Substitutions in a minibinder against a Chromobacterium Imm50 family immunity protein

The site on this Imm50 family immunity protein from Chromobacterium mixed exposed aromatic rings with polar loops, strands and lysines. A 94-residue minibinder had to cover its greasy patches without stranding the polar and charged groups beside them. Every structure here was modelled, and every gain, loss or tie was estimated by computation, not measured.

Target sequence: MKIQKDIISNVFFLDKIYDGLWDRIWDDGVDLIRLEFSPMSDLLRFVIKVRKEPSAPPKKWVVCNYIHIMFVVQVPRNLKALQNEVISDDCNPIDLVIESSAEGYVSVVMSGGMDVSFSASAISVSEITPG

Starting binder: HSESYKRLRAIENKHAARAEKAYDNGASKETLIKLLEEYGDEAEKELKKSKDPENERHFVIVLHGLIKMLFIDEDIEVEVYVEDLKWYFIIRFL

Here is the predicted structure of the unmutated complex.
């Protein structure tokens, strides 16, 4: 699992709720919960569950065992998706790679119960919710 | 990526750092809104120079997400719009 921090917009809260330990956020694994391609708007949204319990959650999050992160992806290209296994709403473990490619564009690769790959011009965190 | 996009990213990173610091210091809602307005005003200058729809869309997405993050302790609804290179947002505190 390799998720490059500096190419993702709006990451400061993820860093904060896990005590600035960016690489440790992903240690307990992630699940792909939702993936939506919006071709008319040239956007892709995906939601992951982060299994690691937040170490410093916001005060209003009374009970927070994990989080969901929604990513918004701009100008997704070469989208390939293959479902390898029967998946459920809450259990679709993946190995997630988000890293820079040439000229500062973005590469996203998911491997596991579902294989997904695409390139993009930009990726940002649009929402974080407790679970 | 274009030079205009790189400048927009620099503006974004600058104001994200300012917003994070203000949040950490317990800034009021009014202060956080003012910082969001300063980000939007600086970004708008770049959008007016480039007139690039992709940059405009990026700004809308990032601003919407930043508002959600800054008010993570609040119950809010957020809308962000750009029309004719003029930006605005609506935050509804519930």
């Amino acid at each position: 699992m390799k998720i490059q921090k500096d190419i993702i917009s709006n990451v400061f809260f993820l860093d904060k709720i896990y005590d600035g330990l960016w690489d440790r956020i992903w240690d307990d694994g992630v699940d792909l919960i939702r993936l939506e391609f919006s071709p008319m708007s040239d956007l892709l949204r995906f939601v992951i569950k982060v299994r690691k319990e937040p170490s410093a959650p916001p005060k209003k999050w009374v009970v927070c065992n994990y989080i969901h992160i929604m990513f918004v992806v701009q100008v997704p290209r070469n989208l390939k998706a293959l479902q390898n296994e029967v998946i459920s709403d809450d259990c679709n473990p993946i190995d997630l790679v988000i890293e820079s490619s040439a000229e500062g564009y973005v590469s996203v690769v998911m491997s596991g119960g579902m294989d997904v790959s695409f390139s993009a011009s930009a990726i940002s965190v649009s929402e974080i919710t407790p679970g | 990526h274009s030079e205009s996009y790189k400048r927009l990213r620099a503006i974004e990173n600058k104001h994200a750092a300012r917003a994070e610091k203000a949040y950490d210091n317990g800034a009021s809602k009014e202060t956080l809104i003012k910082l969001l307005e300063e980000y939007g005003d600086e970004a708008e200058k770049e959008l007016k120079k480039s007139k690039d729809p992709e940059n405009e869309r990026h700004f809308v997405i990032v601003l919407h997400g930043l508002i959600k993050m800054l008010f993570i302790d609040e119950d809010i609804e957020v809308e962000v719009y750009v029309e004719d290179l003029k930006w605005y947002f609506i935050i509804r505190f519930l």

Each round was compared with the reference, the best design up to that point. Substitutions always refer to the binder.

1. V62→A shortened a helix 3 residue whose backbone hydrogen-bonded to target N10. The variant scored below the starting design and was dropped. Alanine kept that bond, but binder R9 lost its bond to target S9, so the valine side chain may have helped hold the neighbouring contacts in place.

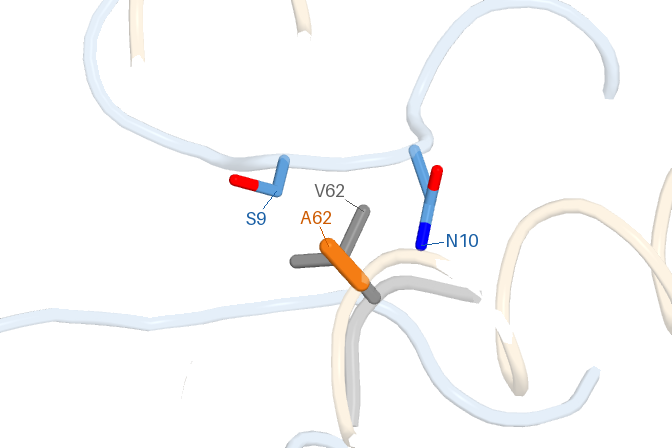
V62→A near target S9 and N10, with the old side chain gray, the new one orange and target residues blue. These views use one predicted model apiece and draw its polar contacts as dashes; only those that persist from model to model count as bonds in the text.

2. E20→D + R57→Q changed a helix 1 glutamate lying against target F12 and a helix 3 arginine bonded to the backbone of target S41. The pair ranked higher and became the reference. D20 stayed on F12 and added a salt bridge to target K16, while Q57 kept the S41 bond, met target L43 and hydrogen-bonded to target Q74. Both shorter side chains seemed well matched to nearby partners, though their contributions could not be separated.

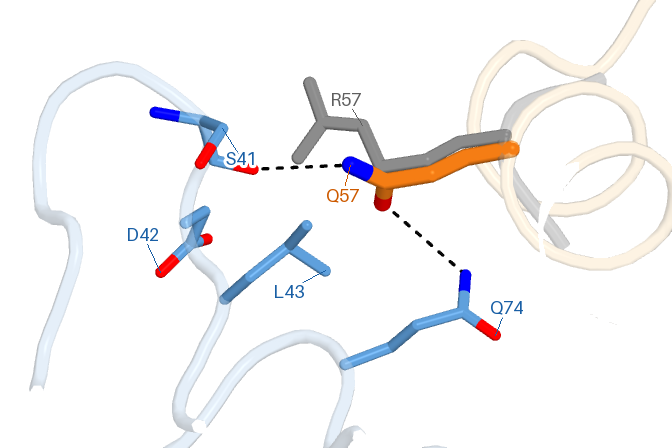
R57→Q with target S41, D42, L43 and Q74.

3. R9→Y + D73→L replaced a helix 1 arginine bonded to target S9 and the D6 backbone, and a loop aspartate bonded to the backbone of target K60. The result was a poorer predicted binder. Y9 retained only the D6 bond, and L73 left K60 for target F12 and F13. The new hydrophobic contact apparently did not repay the lost polar ones.

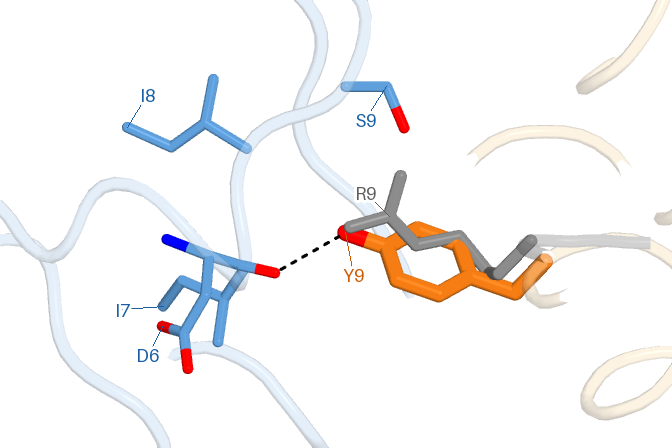
R9→Y beside target D6, I7, I8 and S9.

4. In E54→R + D73→A, the helix 3 glutamate had touched target V75 and bonded through its backbone to target Q74, and the aspartate had held target K60. This design ranked far lower. R54 gained a salt bridge to target D42 but approached the like charge of target R77, and A73 touched K60 without a hydrogen bond. Repulsion, the missing bond or both could have been responsible.

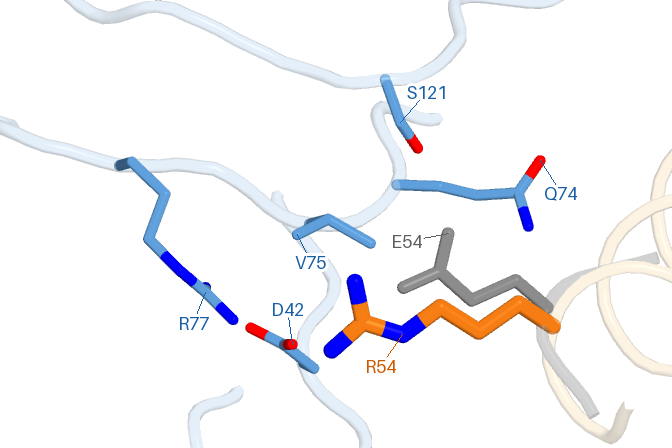
E54→R among target D42, Q74, V75 and R77.

5. E12→L removed a helix 1 carboxylate that had hydrogen-bonded to target S9. It underperformed in silico. Leucine found no lasting partner, and the backbone bond from binder V62 to target N10 also disappeared. A hydroxyl-bearing patch of the target probably called for a polar neighbour.

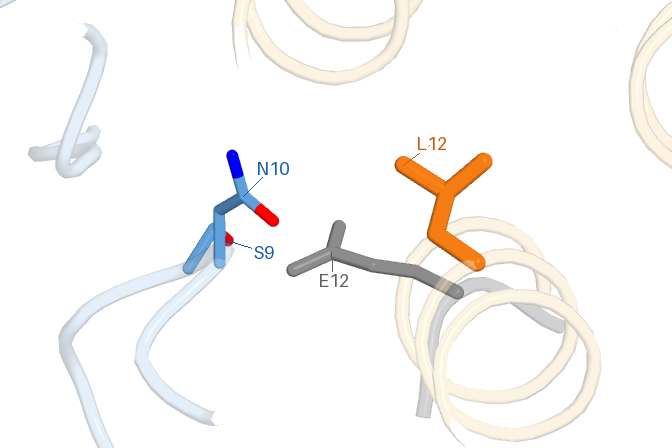
E12→L next to target S9 and N10.

6. L70→R altered a helix 3 leucine that only grazed target F12. The design scored far below the reference. Arginine made no stable target contact, binder L66 came off F12, and binder Y23 came off target F13 and K16. Despite its slight direct contact, leucine may have supported the surrounding hydrophobic cluster in a way a charged residue could not.

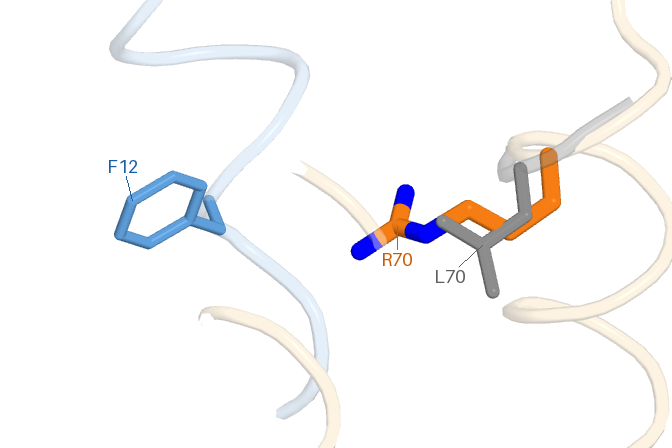
L70→R near target F12.

7. L66→I exchanged a helix 3 residue resting on target F12 for its isomer. The ranking was essentially unchanged, and L66 stayed. Isoleucine only brushed target N10 and F12, while binder A16 moved against F12, perhaps offsetting contacts lost elsewhere.

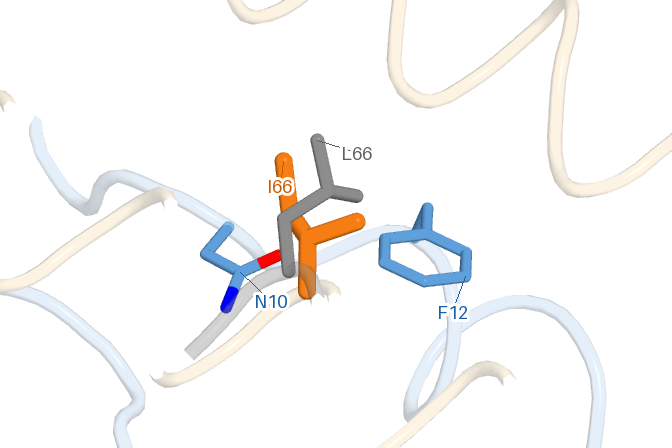
L66→I with target N10 and F12.

8. A19→K + Q57→M replaced a helix 1 alanine at the fringe of target F12 and the glutamine contacting target S41, L43 and Q74. The variant ranked lower. K19 had no persistent partner, and M57 merely leaned on Q74. Losing the amide's hydrogen bonds was a plausible cause, although the lysine could have contributed.

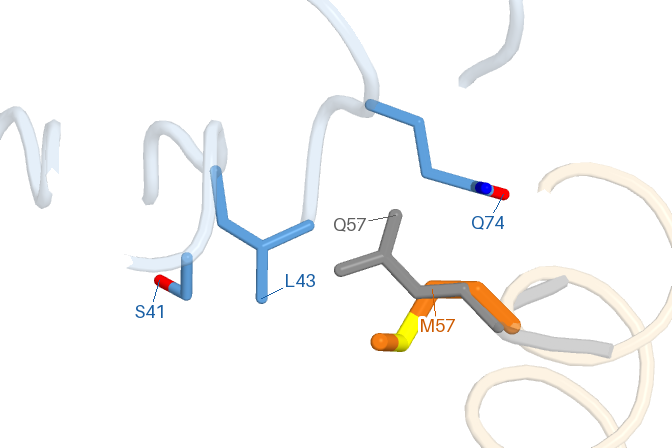
Q57→M with target S41, L43 and Q74.

9. H1→Y + M69→Y put tyrosines at the N-terminus and in helix 3. Histidine had contacted target E103, G104, Y105 and S121, and methionine had spanned target N10, F12, F13 and V125. This was a much poorer predicted binder. Y1 touched only G104, and Y69 kept F13 and bonded to target K16, while binder Y23 and L66 lost their contacts with the aromatic patch. A rigid ring may have fitted badly where flexible methionine had lain.

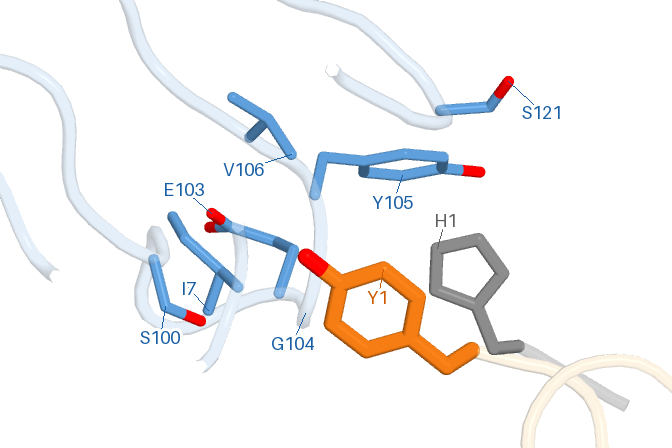
H1→Y among target E103, G104, Y105 and S121.

10. H1→P + E74→D changed the same histidine and a loop glutamate that barely reached target K60. The pair outperformed the reference in silico and was carried forward. P1 touched only target G104, D74 remained marginal, and binder Y5 settled against target A122. The contacts did not clearly explain the gain. Histidine's bonds appeared dispensable, however, which cast more suspicion on M69→Y in round 9.

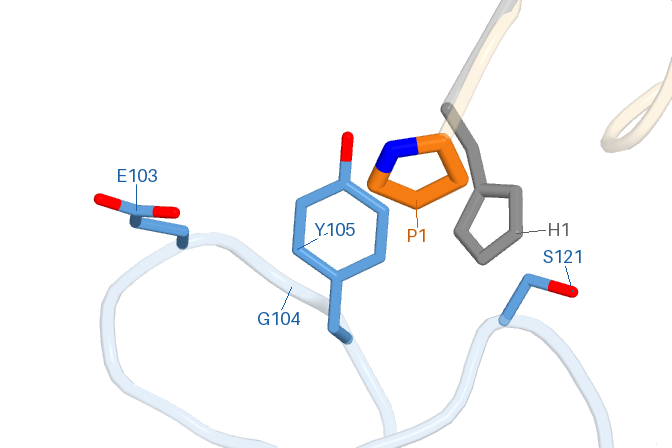
H1→P with target E103, G104, Y105 and S121.

11. A16→T + M69→S enlarged a helix 1 alanine just touching target F12 and shortened the methionine that reached from target N10 to V125. The design ranked far lower. T16 lay against F12, and S69 kept target F12 and F13 but lost N10 and V125. Serine was probably too small and polar to fill this space, though threonine may have added to the cost.

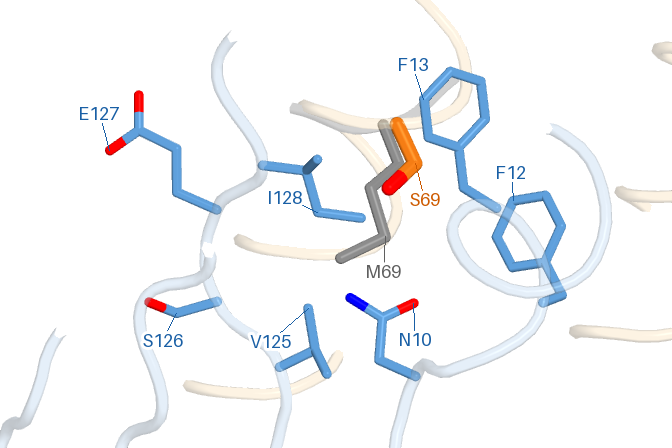
M69→S with target N10, F12, F13 and V125.

12. E54→L + Y88→G changed the glutamate beside target Q74 and V75 and a strand 2 tyrosine with no regular target contact. The variant scored well below the reference. L54 kept the same contacts and G88 made none, so the interface offered no explanation. Glycine might have destabilised the binder's sheet, or the charge at position 54 might have mattered.

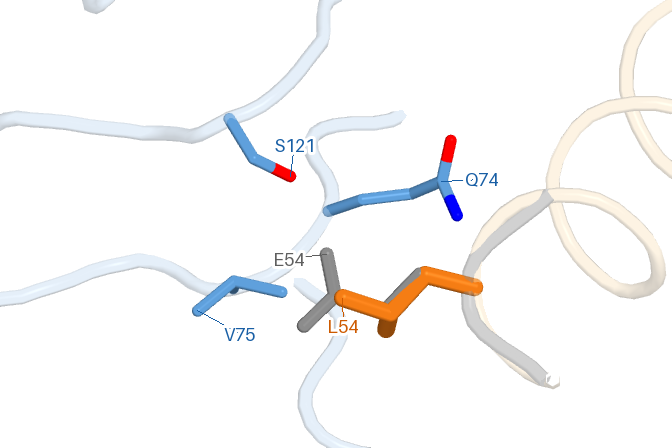
E54→L near target Q74, V75 and S121.

13. M69→S + D73→N altered the methionine on the aromatic patch and the aspartate resting on target K60. It underperformed in silico. S69 again lost target N10 and V125, whereas N73 bonded to the backbones of target K59 and K60. Those bonds seemingly could not make up for the missing methionine.

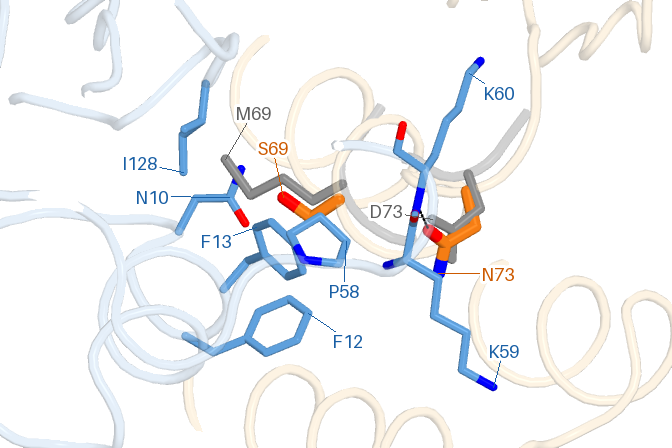
M69→S + D73→N with target N10, F12, F13, K59 and K60.

14. D73→N + Y81→E combined the same change beside target K60 with replacement of a strand 1 tyrosine that had no settled target contact. The design ranked about level with the reference and was not kept. N73 again bonded to target K59 and K60, and E81 made no lasting contact. Asparagine thus looked tolerable, pointing to serine as the likelier liability in round 13.

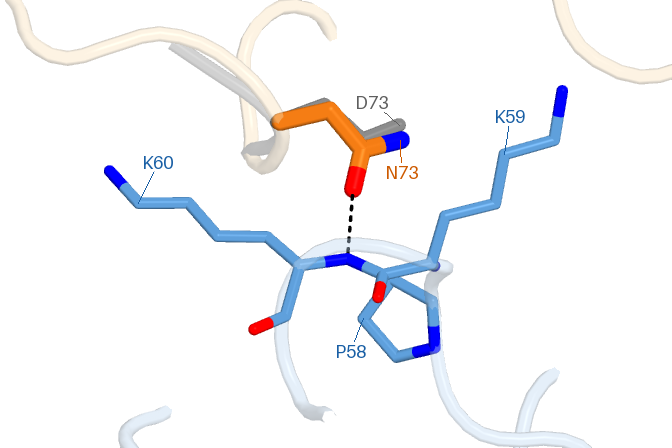
D73→N with target P58, K59 and K60.

15. I61→V + L70→Q changed a helix 3 isoleucine lying on target V72 and Q74 and the leucine at the edge of target F12. The outcome was a far poorer predicted binder. V61 lost Q74, Q70 only skimmed target F13, and binder L66 and M69 both left F12. As in round 6, a polar residue at 70 may have loosened the cluster, but the smaller valine was also suspect.

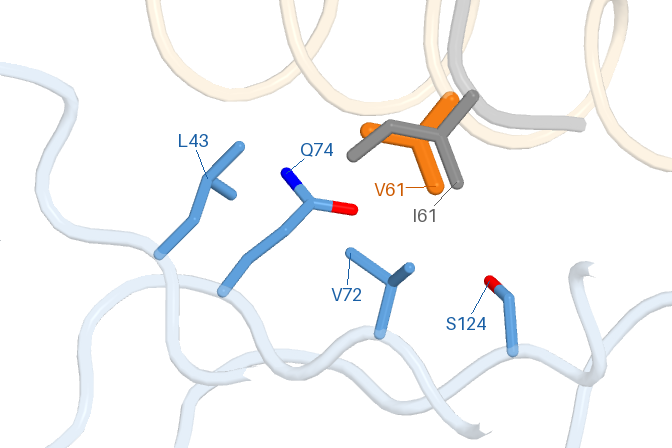
I61→V with target L43, V72, Q74 and S124.

16. D20→E + I61→L lengthened the aspartate contacting target F12 and K16 and reshaped the isoleucine on target V72 and Q74. The pair scored below the reference. E20 stayed on F12 without the K16 salt bridge, and L61 added target L43, while binder H58 lost a bond to target S9. The result was consistent with aspartate's reach suiting K16, without excluding a cost from leucine.

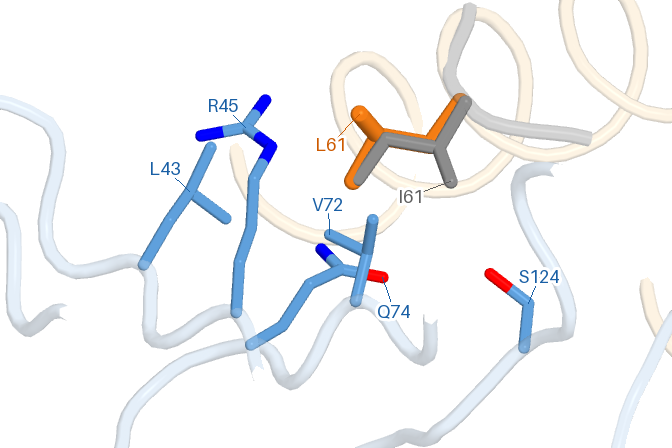
I61→L among target L43, R45, V72 and Q74.

17. W87→V replaced a strand 2 tryptophan that had no sustained contact with the target. It ranked higher and became the reference. Valine made no such contact either. Its preference for strands may have helped the binder's own fold, but the interface did not explain the improvement.

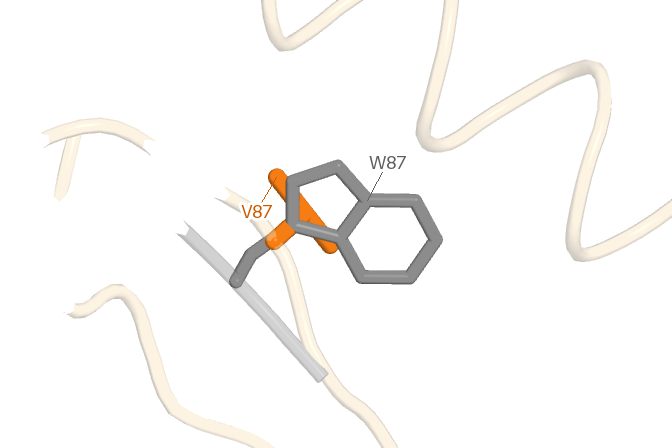
W87→V, with no target residue close enough to be drawn.

The best design carried H1→P + E20→D + R57→Q + E74→D + W87→V. It ranked far above the start, and its interface was predicted with confidence.

Final binder: PSESYKRLRAIENKHAARADKAYDNGASKETLIKLLEEYGDEAEKELKKSKDPENEQHFVIVLHGLIKMLFIDDDIEVEVYVEDLKVYFIIRFL

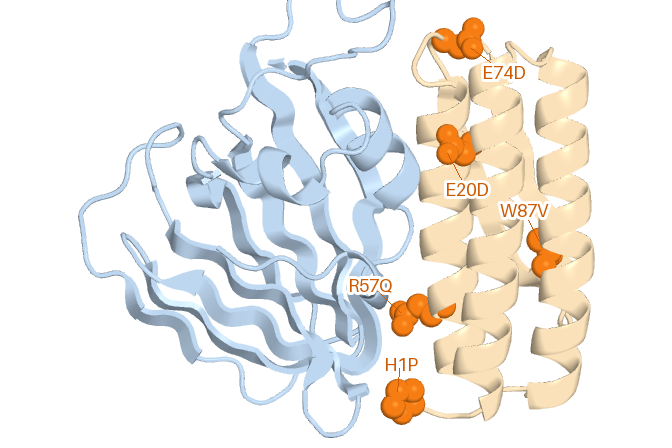
The final complex, with the target pale blue, the binder pale orange and side chains that differ from the start as orange spheres.

The predictions favored hydrophobic cover for target F12 and F13, supplied by binder Y23, L66, M69 and I72 and apparently supported by L70. Flexible methionine was preferred at 69, isoleucine was tolerated at 66, and designs retaining binder V62 and I61, the latter against target V72 and Q74, fared better than those replacing them.

Around that core, the models favored matched polar groups: binder R9 and E12 at target S9, D20 and D24 at target K16, Q57 at target S41 and Q74, and aspartate or asparagine at 73 beside target K60. Binder E54 was best left alone, while proline at 1 and valine at 87 belonged to improved designs. The changes to avoid were polar residues at 70, serine or tyrosine at 69, and hydrophobic replacements for the hydrogen-bonding side chains at 9, 12, 57 and 73. Much of this evidence came from paired substitutions, and only the effects at 12, 62, 66, 70 and 87 were tested singly.